# Mutations in a minibinder against a fibronectin type-III domain-containing protein

An aspartate in a loop of the target offers both its charged side chain and its backbone to the starting binder. The target is a fibronectin type-III domain-containing protein from Saprolegniaceae, and the binder is a helical miniprotein of 94 residues. All structures here are computed, and every change in binding is a prediction rather than a measurement.

Target sequence: MAVAPPRCVGRTEVSIDMEIDEFSNEVSYVFQYKQPHEKWDDAVAVVAPQPRAILDDLNPTCTYHIRVQATTKATGAVAYSEAVAVDTEVPGCTPSPTCTIL

Starting binder: GNESREAKRLILRIMEILLRFLRDPGGYSTQETLEEIEEIAKEIVEVVKGNARKKLKARKILSMVQYNRENPSPHIEANFEFLYRRLMILRAMQ

Modelled complex:
Amino acid sequence: MAVAPPRCVGRTEVSIDMEIDEFSNEVSYVFQYKQPHEKWDDAVAVVAPQPRAILDDLNPTCTYHIRVQATTKATGAVAYSEAVAVDTEVPGCTPSPTCTIL
Amino acid sequence: GNESREAKRLILRIMEILLRFLRDPGGYSTQETLEEIEEIAKEIVEVVKGNARKKLKARKILSMVQYNRENPSPHIEANFEFLYRRLMILRAMQ
């Protein structure tokens, strides 16, 4: 079973808005996210009962690696998407690109 | 508990290091500051590991420190201010 990588549809300094393409009600989806230096075993899981989910309470100014775990409800079969990399924004500078840090 | 008291002590140590840096940003090495903070944050994770909510918060603090150590940022002062606010929240949970 192949699972498409999720798409970033928005972000802030502390959140990333993700979307699952080809969402099926016969599959259970969980987003997993981590920073690049962390292991997938330590990734944070966010259940996605809908095609969109907000990953919140994130660290600013950093890259997150995000993937989707898909479980076929009827069989319990598990598959993982490829990971995508998304950067959070700088703290206190949204929406201004000219925010200066002292 | 003893764990709560120890966590507060360690959190306050990081907060003092951050304030020291922020009050005189040219006076302290960013990398040395991050190294010092990282060691303390590792201890906090161990002390609070029996509480899932505290462990998650402490691990996010540690992850932020590790990321900034490995990926130097032109926004380190803003990141340290954010980190300070996260530490205030974790301290309040104790």

The aspartate is D57, which pairs with the binder's K57, K60 and R86. Binder helix 3 runs past target residues P36 to E38 and D57 to T63, while helix 4 reaches V14, D57 to T61 and P91. Each mutant is compared with the parent, the best design so far, and replaces it only if predicted binding is stronger.

## K to H at position 60

With histidine here in helix 3, predicted binding is much weaker. The parent's K60 forms a salt bridge with target D57 and hydrogen bonds to its backbone. The mutant cannot be placed reliably on the target, probably because histidine is shorter and mostly uncharged.

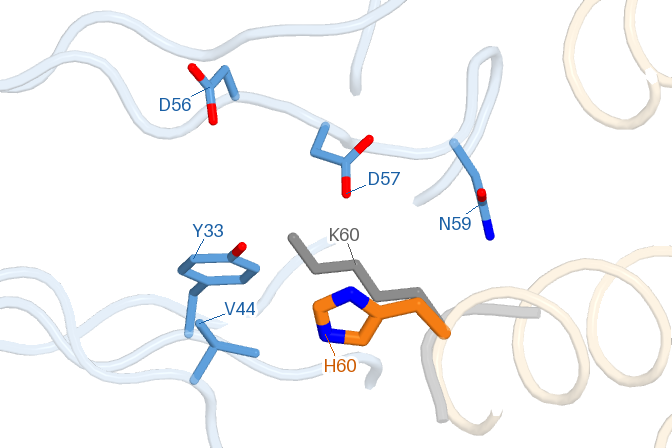
K to H at position 60, with the old side chain gray, the new one orange and target residues, including Y33, D57 and N59, blue. Each close-up shows one of several predicted models, with close polar atoms joined by dashes; only those that persist from model to model count as bonds in the text.

## R to N at position 59

Predicted binding is weaker with asparagine. The arginine, in helix 3, only grazes target E38 and D42; asparagine keeps no lasting contact, and binder Q66 loses its hold on target H37. A long, positive side chain plausibly suits this acidic patch even at a distance.

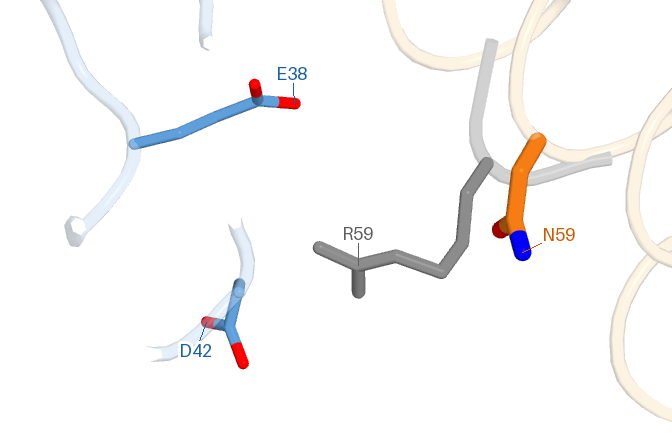
R to N at position 59, beside target E38 and D42.

## L to I at position 56

Isoleucine weakens predicted binding. The leucine, in helix 3, just brushes target V44, yet the mutant has no dependable modelled position. So light a contact explains little, though isoleucine's branching near the backbone may suit the helix less well.

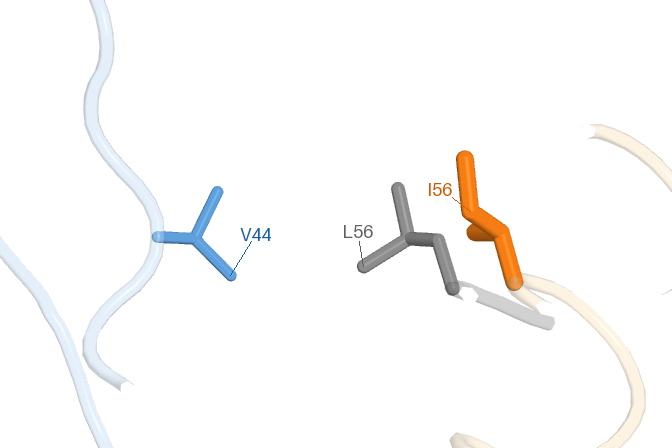
L to I at position 56, beside target V44.

## M to F at position 64

Predicted binding becomes much stronger, and this mutant is the new parent. Methionine in helix 3 lies against target N59 and P60, while phenylalanine also reaches C62. Binder S63 and Y67 gain contact with target Q35, and binder E70 with H37. The broad, rigid ring appears to cover the loop more fully and settle the surrounding helix.

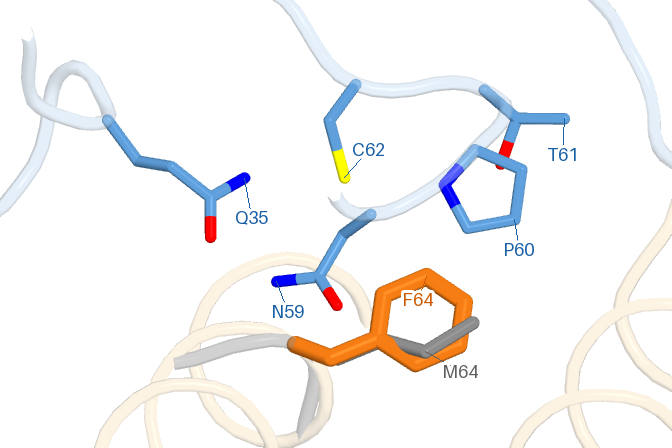
M to F at position 64, with the old binder laid onto the new pose, beside target N59, P60 and C62.

## Y to I at position 67

Isoleucine gives much weaker predicted binding. The tyrosine, in helix 3, rests against target Q35, P36 and C62 and hydrogen bonds to the side chain and backbone of T63. Isoleucine has neither ring nor hydroxyl, which may be why no convincing complex emerges.

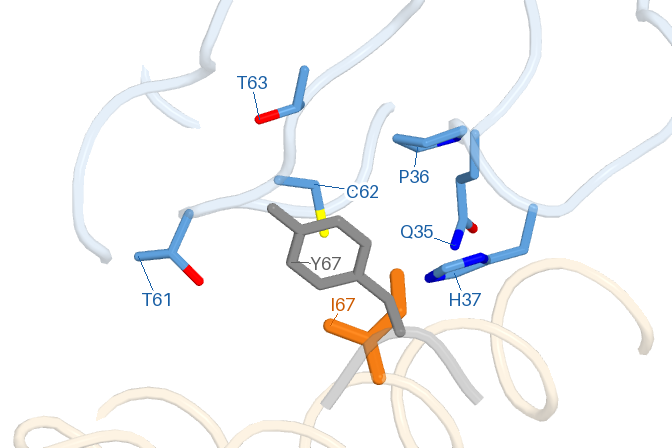
Y to I at position 67, beside target Q35, P36, C62 and T63.

## S to N at position 63

This mutation makes predicted binding much weaker. Serine in helix 3 hydrogen bonds to target Q35 and E38, whereas asparagine keeps only E38. Binder K60 loses target Y33 and binder Q66 loses H37, although binder F82 gains contact with P91. The larger side chain may hold the helix away from the target.

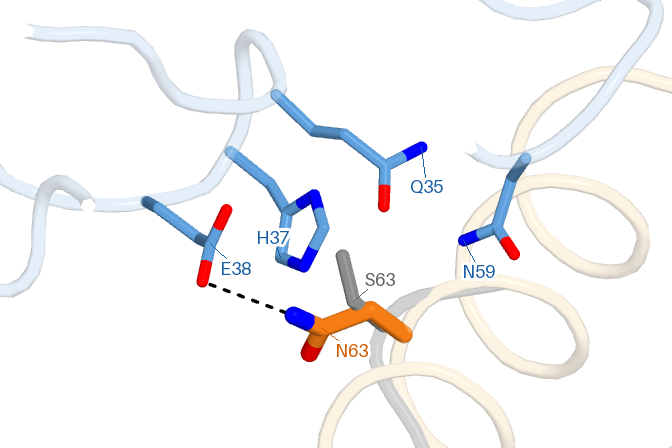
S to N at position 63, beside target Q35, H37 and E38.

## L to M at position 56

Methionine leaves predicted binding weaker. Like leucine, it only skims target V44, and binder E70 no longer rests on target H37. The local contacts do not explain why leucine is preferred to both isoleucine and methionine.

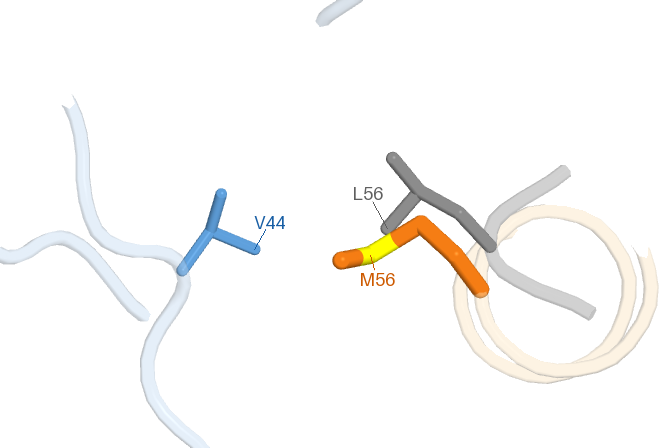
L to M at position 56, beside target V44.

## L to S at position 22

With serine here in helix 1, predicted binding is stronger, and the mutant becomes the parent. Neither side chain has a lasting target contact. Elsewhere, binder R59 gains a salt bridge with target E38 and binder R86 a hydrogen bond to the D57 backbone, while binder K60 loses Y33. The effect seems indirect, perhaps through a shift in helix packing.

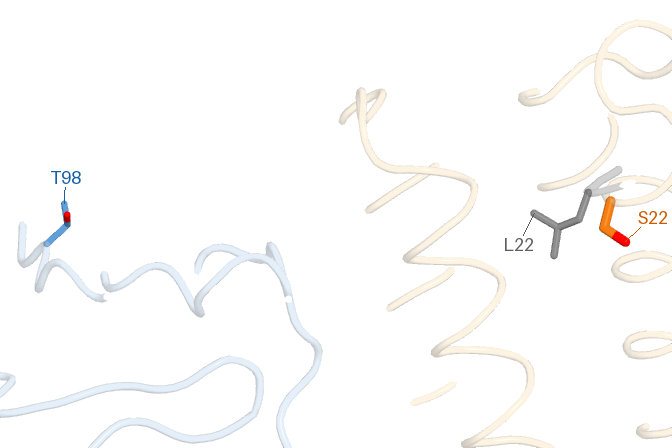
L to S at position 22, with target T98.

## Q to K at position 66

Predicted binding is much weaker with lysine. Glutamine in helix 3 both lies against target H37 and hydrogen bonds to it; lysine only lies against it. The newly gained contacts of binder R59 and R86 also disappear. A neutral amide, able to donate or accept a hydrogen bond, probably suits histidine better than a positive amine.

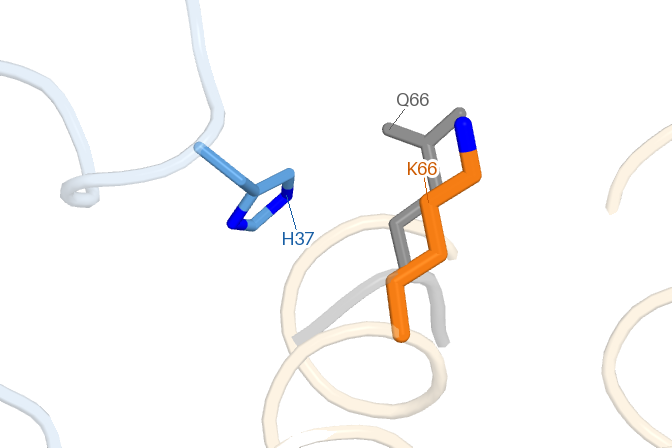
Q to K at position 66, beside target H37.

## S to N at position 63

In the parent carrying S22, asparagine again makes predicted binding much weaker. Serine here bonds only to target E38, whereas asparagine bonds to and presses against both H37 and E38. The added contacts bring no benefit, which suggests crowding.

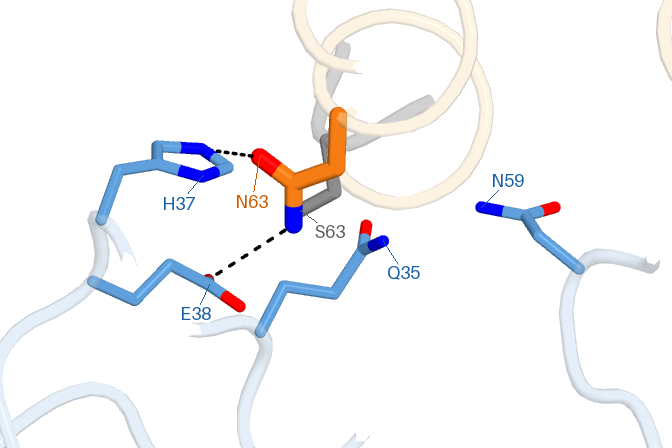
S to N at position 63, beside target H37 and E38.

## F to M at position 64

Restoring methionine leaves predicted binding much weaker. Contact with target N59 and P60 remains but C62 is lost, and a regained hydrogen bond from binder K60 to target Y33 does not compensate. The reversal supports the value of the ring in a second background.

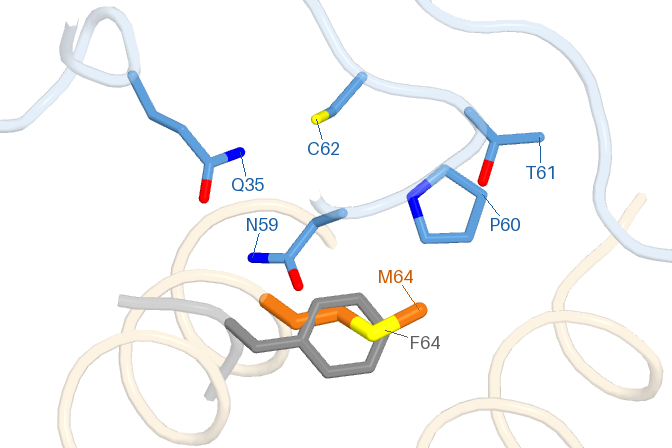
F to M at position 64, beside target N59, P60 and C62.

## N to H at position 79

Much weaker predicted binding follows from histidine here in helix 4. Both side chains hydrogen bond to target T61, and histidine also leans against it, while binder K60 regains target Y33. These contacts do not account for the loss, though the ring may be too bulky.

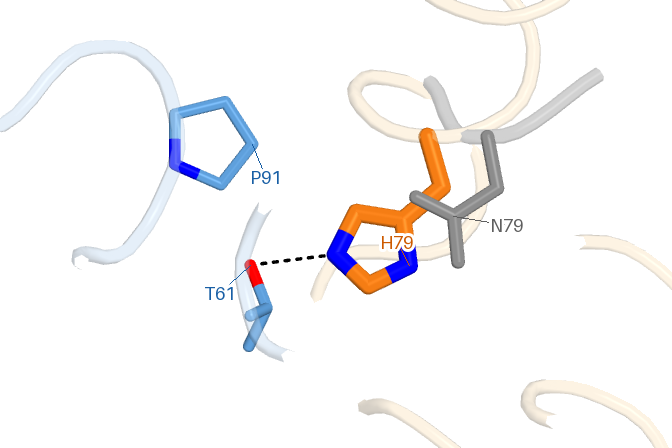
N to H at position 79, beside target T61 and P91.

## E to D at position 35

Aspartate makes predicted binding weaker. Neither residue, in helix 2, holds any contact with the target, and binder K60 regains target Y33. The interface offers no explanation; aspartate's lower preference for helices is one possibility.

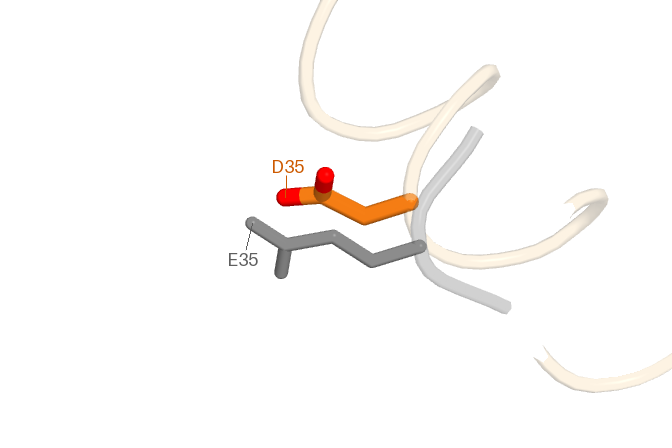
E to D at position 35, with no target residue close enough to be drawn.

## F to N at position 64

Predicted binding is weaker with asparagine. It touches target N59 but gives up P60 and C62, and binder N79 loses its hydrogen bond to T61. This again suggests that the ring's coverage matters, although the contacts do not explain why asparagine costs less than methionine.

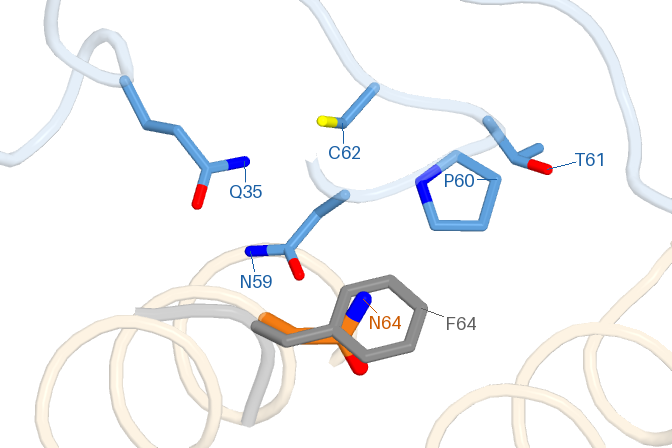
F to N at position 64, beside target N59, P60 and C62.

## S to G at position 63

Glycine gives stronger predicted binding, and this mutant takes over as parent. Serine's hydrogen bond to target E38 gives way to one from the glycine backbone to Q35, and binder K60 regains target Y33. Taken with the asparagine mutants, this suggests that the helix fits best with minimal bulk here.

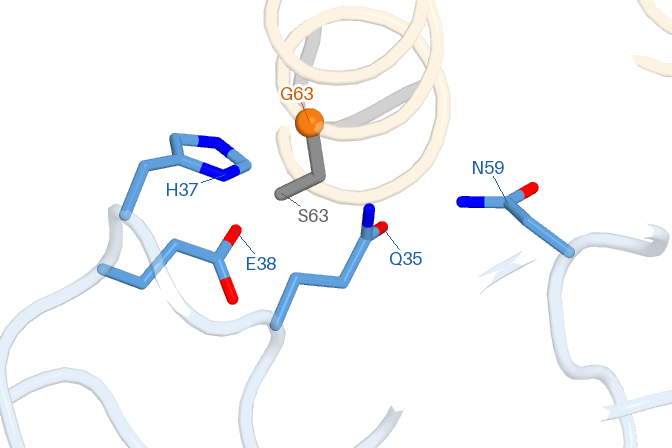
S to G at position 63, beside target Q35 and E38.

## Y to H at position 67

With histidine, predicted binding is much weaker. Tyrosine lies against target P36, C62 and T63 and hydrogen bonds to T63. Histidine keeps C62 but bonds to the T61 backbone instead, and binder N79 loses T61. Since isoleucine also fares poorly, the position seems to need both tyrosine's ring and the reach of its hydroxyl.

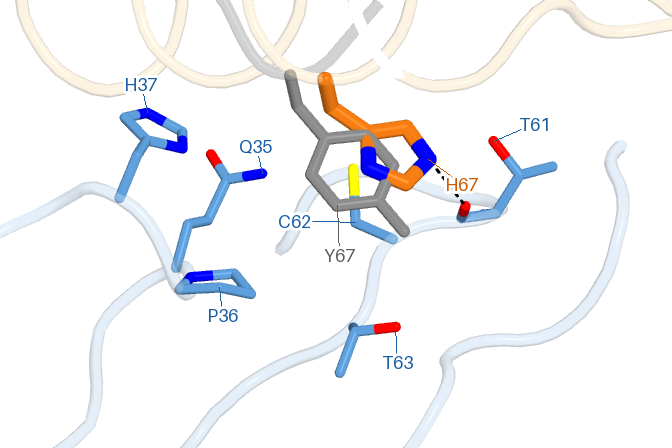
Y to H at position 67, beside target P36, T61, C62 and T63.

## R to T at position 86

Threonine weakens predicted binding. The arginine, in helix 4, forms a salt bridge with target D57 and hydrogen bonds to N59 and the backbones of D57 and L58. Threonine, short and neutral, keeps none of these. Binder K60 settles against target D57 to N59 but loses Y33, apparently without making up the difference.

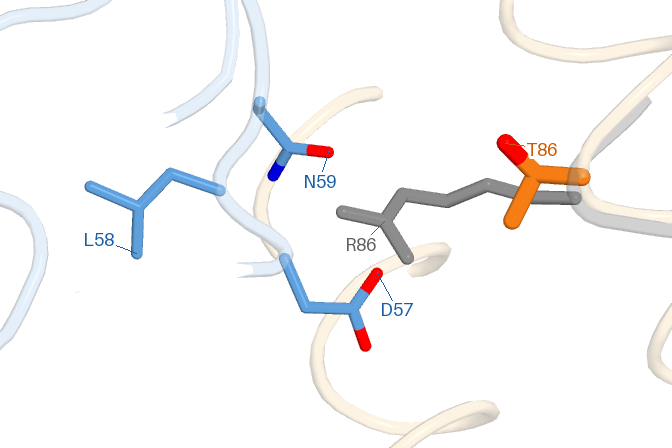
R to T at position 86, beside target D57, L58 and N59.

## The final design and what the target favors

The best design carries M to F at position 64, L to S at position 22 and S to G at position 63. Its predicted binding is much stronger than that of the starting binder, and its interface is modelled with confidence.

Final binder: GNESREAKRLILRIMEILLRFSRDPGGYSTQETLEEIEEIAKEIVEVVKGNARKKLKARKILGFVQYNRENPSPHIEANFEFLYRRLMILRAMQ

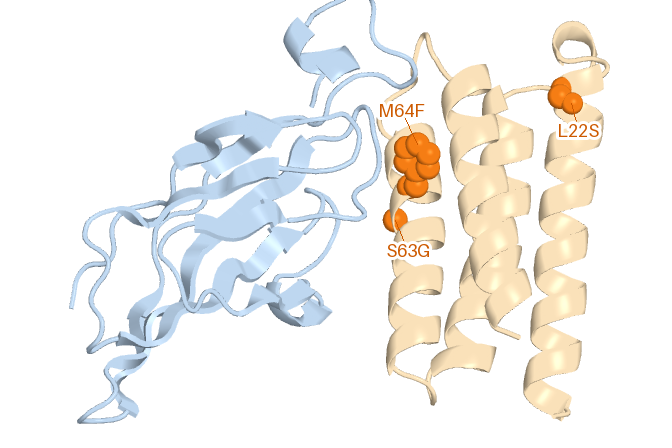
The final complex, with the target pale blue, the binder pale orange and side chains that differ from the start as orange spheres.

The predictions favor long, positive side chains at binder positions 60 and 86, facing target D57, and at 59, near E38 and D42. They favor phenylalanine at binder position 64, covering target N59, P60 and C62, and tyrosine at 67, reaching T63. Neutral amides suit binder positions 66 and 79, opposite target H37 and T61, and glycine suits 63, beside Q35. Leucine is preferred at binder position 56 and, away from the interface, serine at 22 and glutamate at 35. Binder K57, H75, A78 and F82 also touch the target but remain untested.

The changes to avoid, on these predictions, are shortening the basic side chains, replacing the aromatic residues at binder positions 64 and 67, placing lysine opposite target H37, and adding bulk at binder positions 63 or 79, even when that bulk makes new contacts.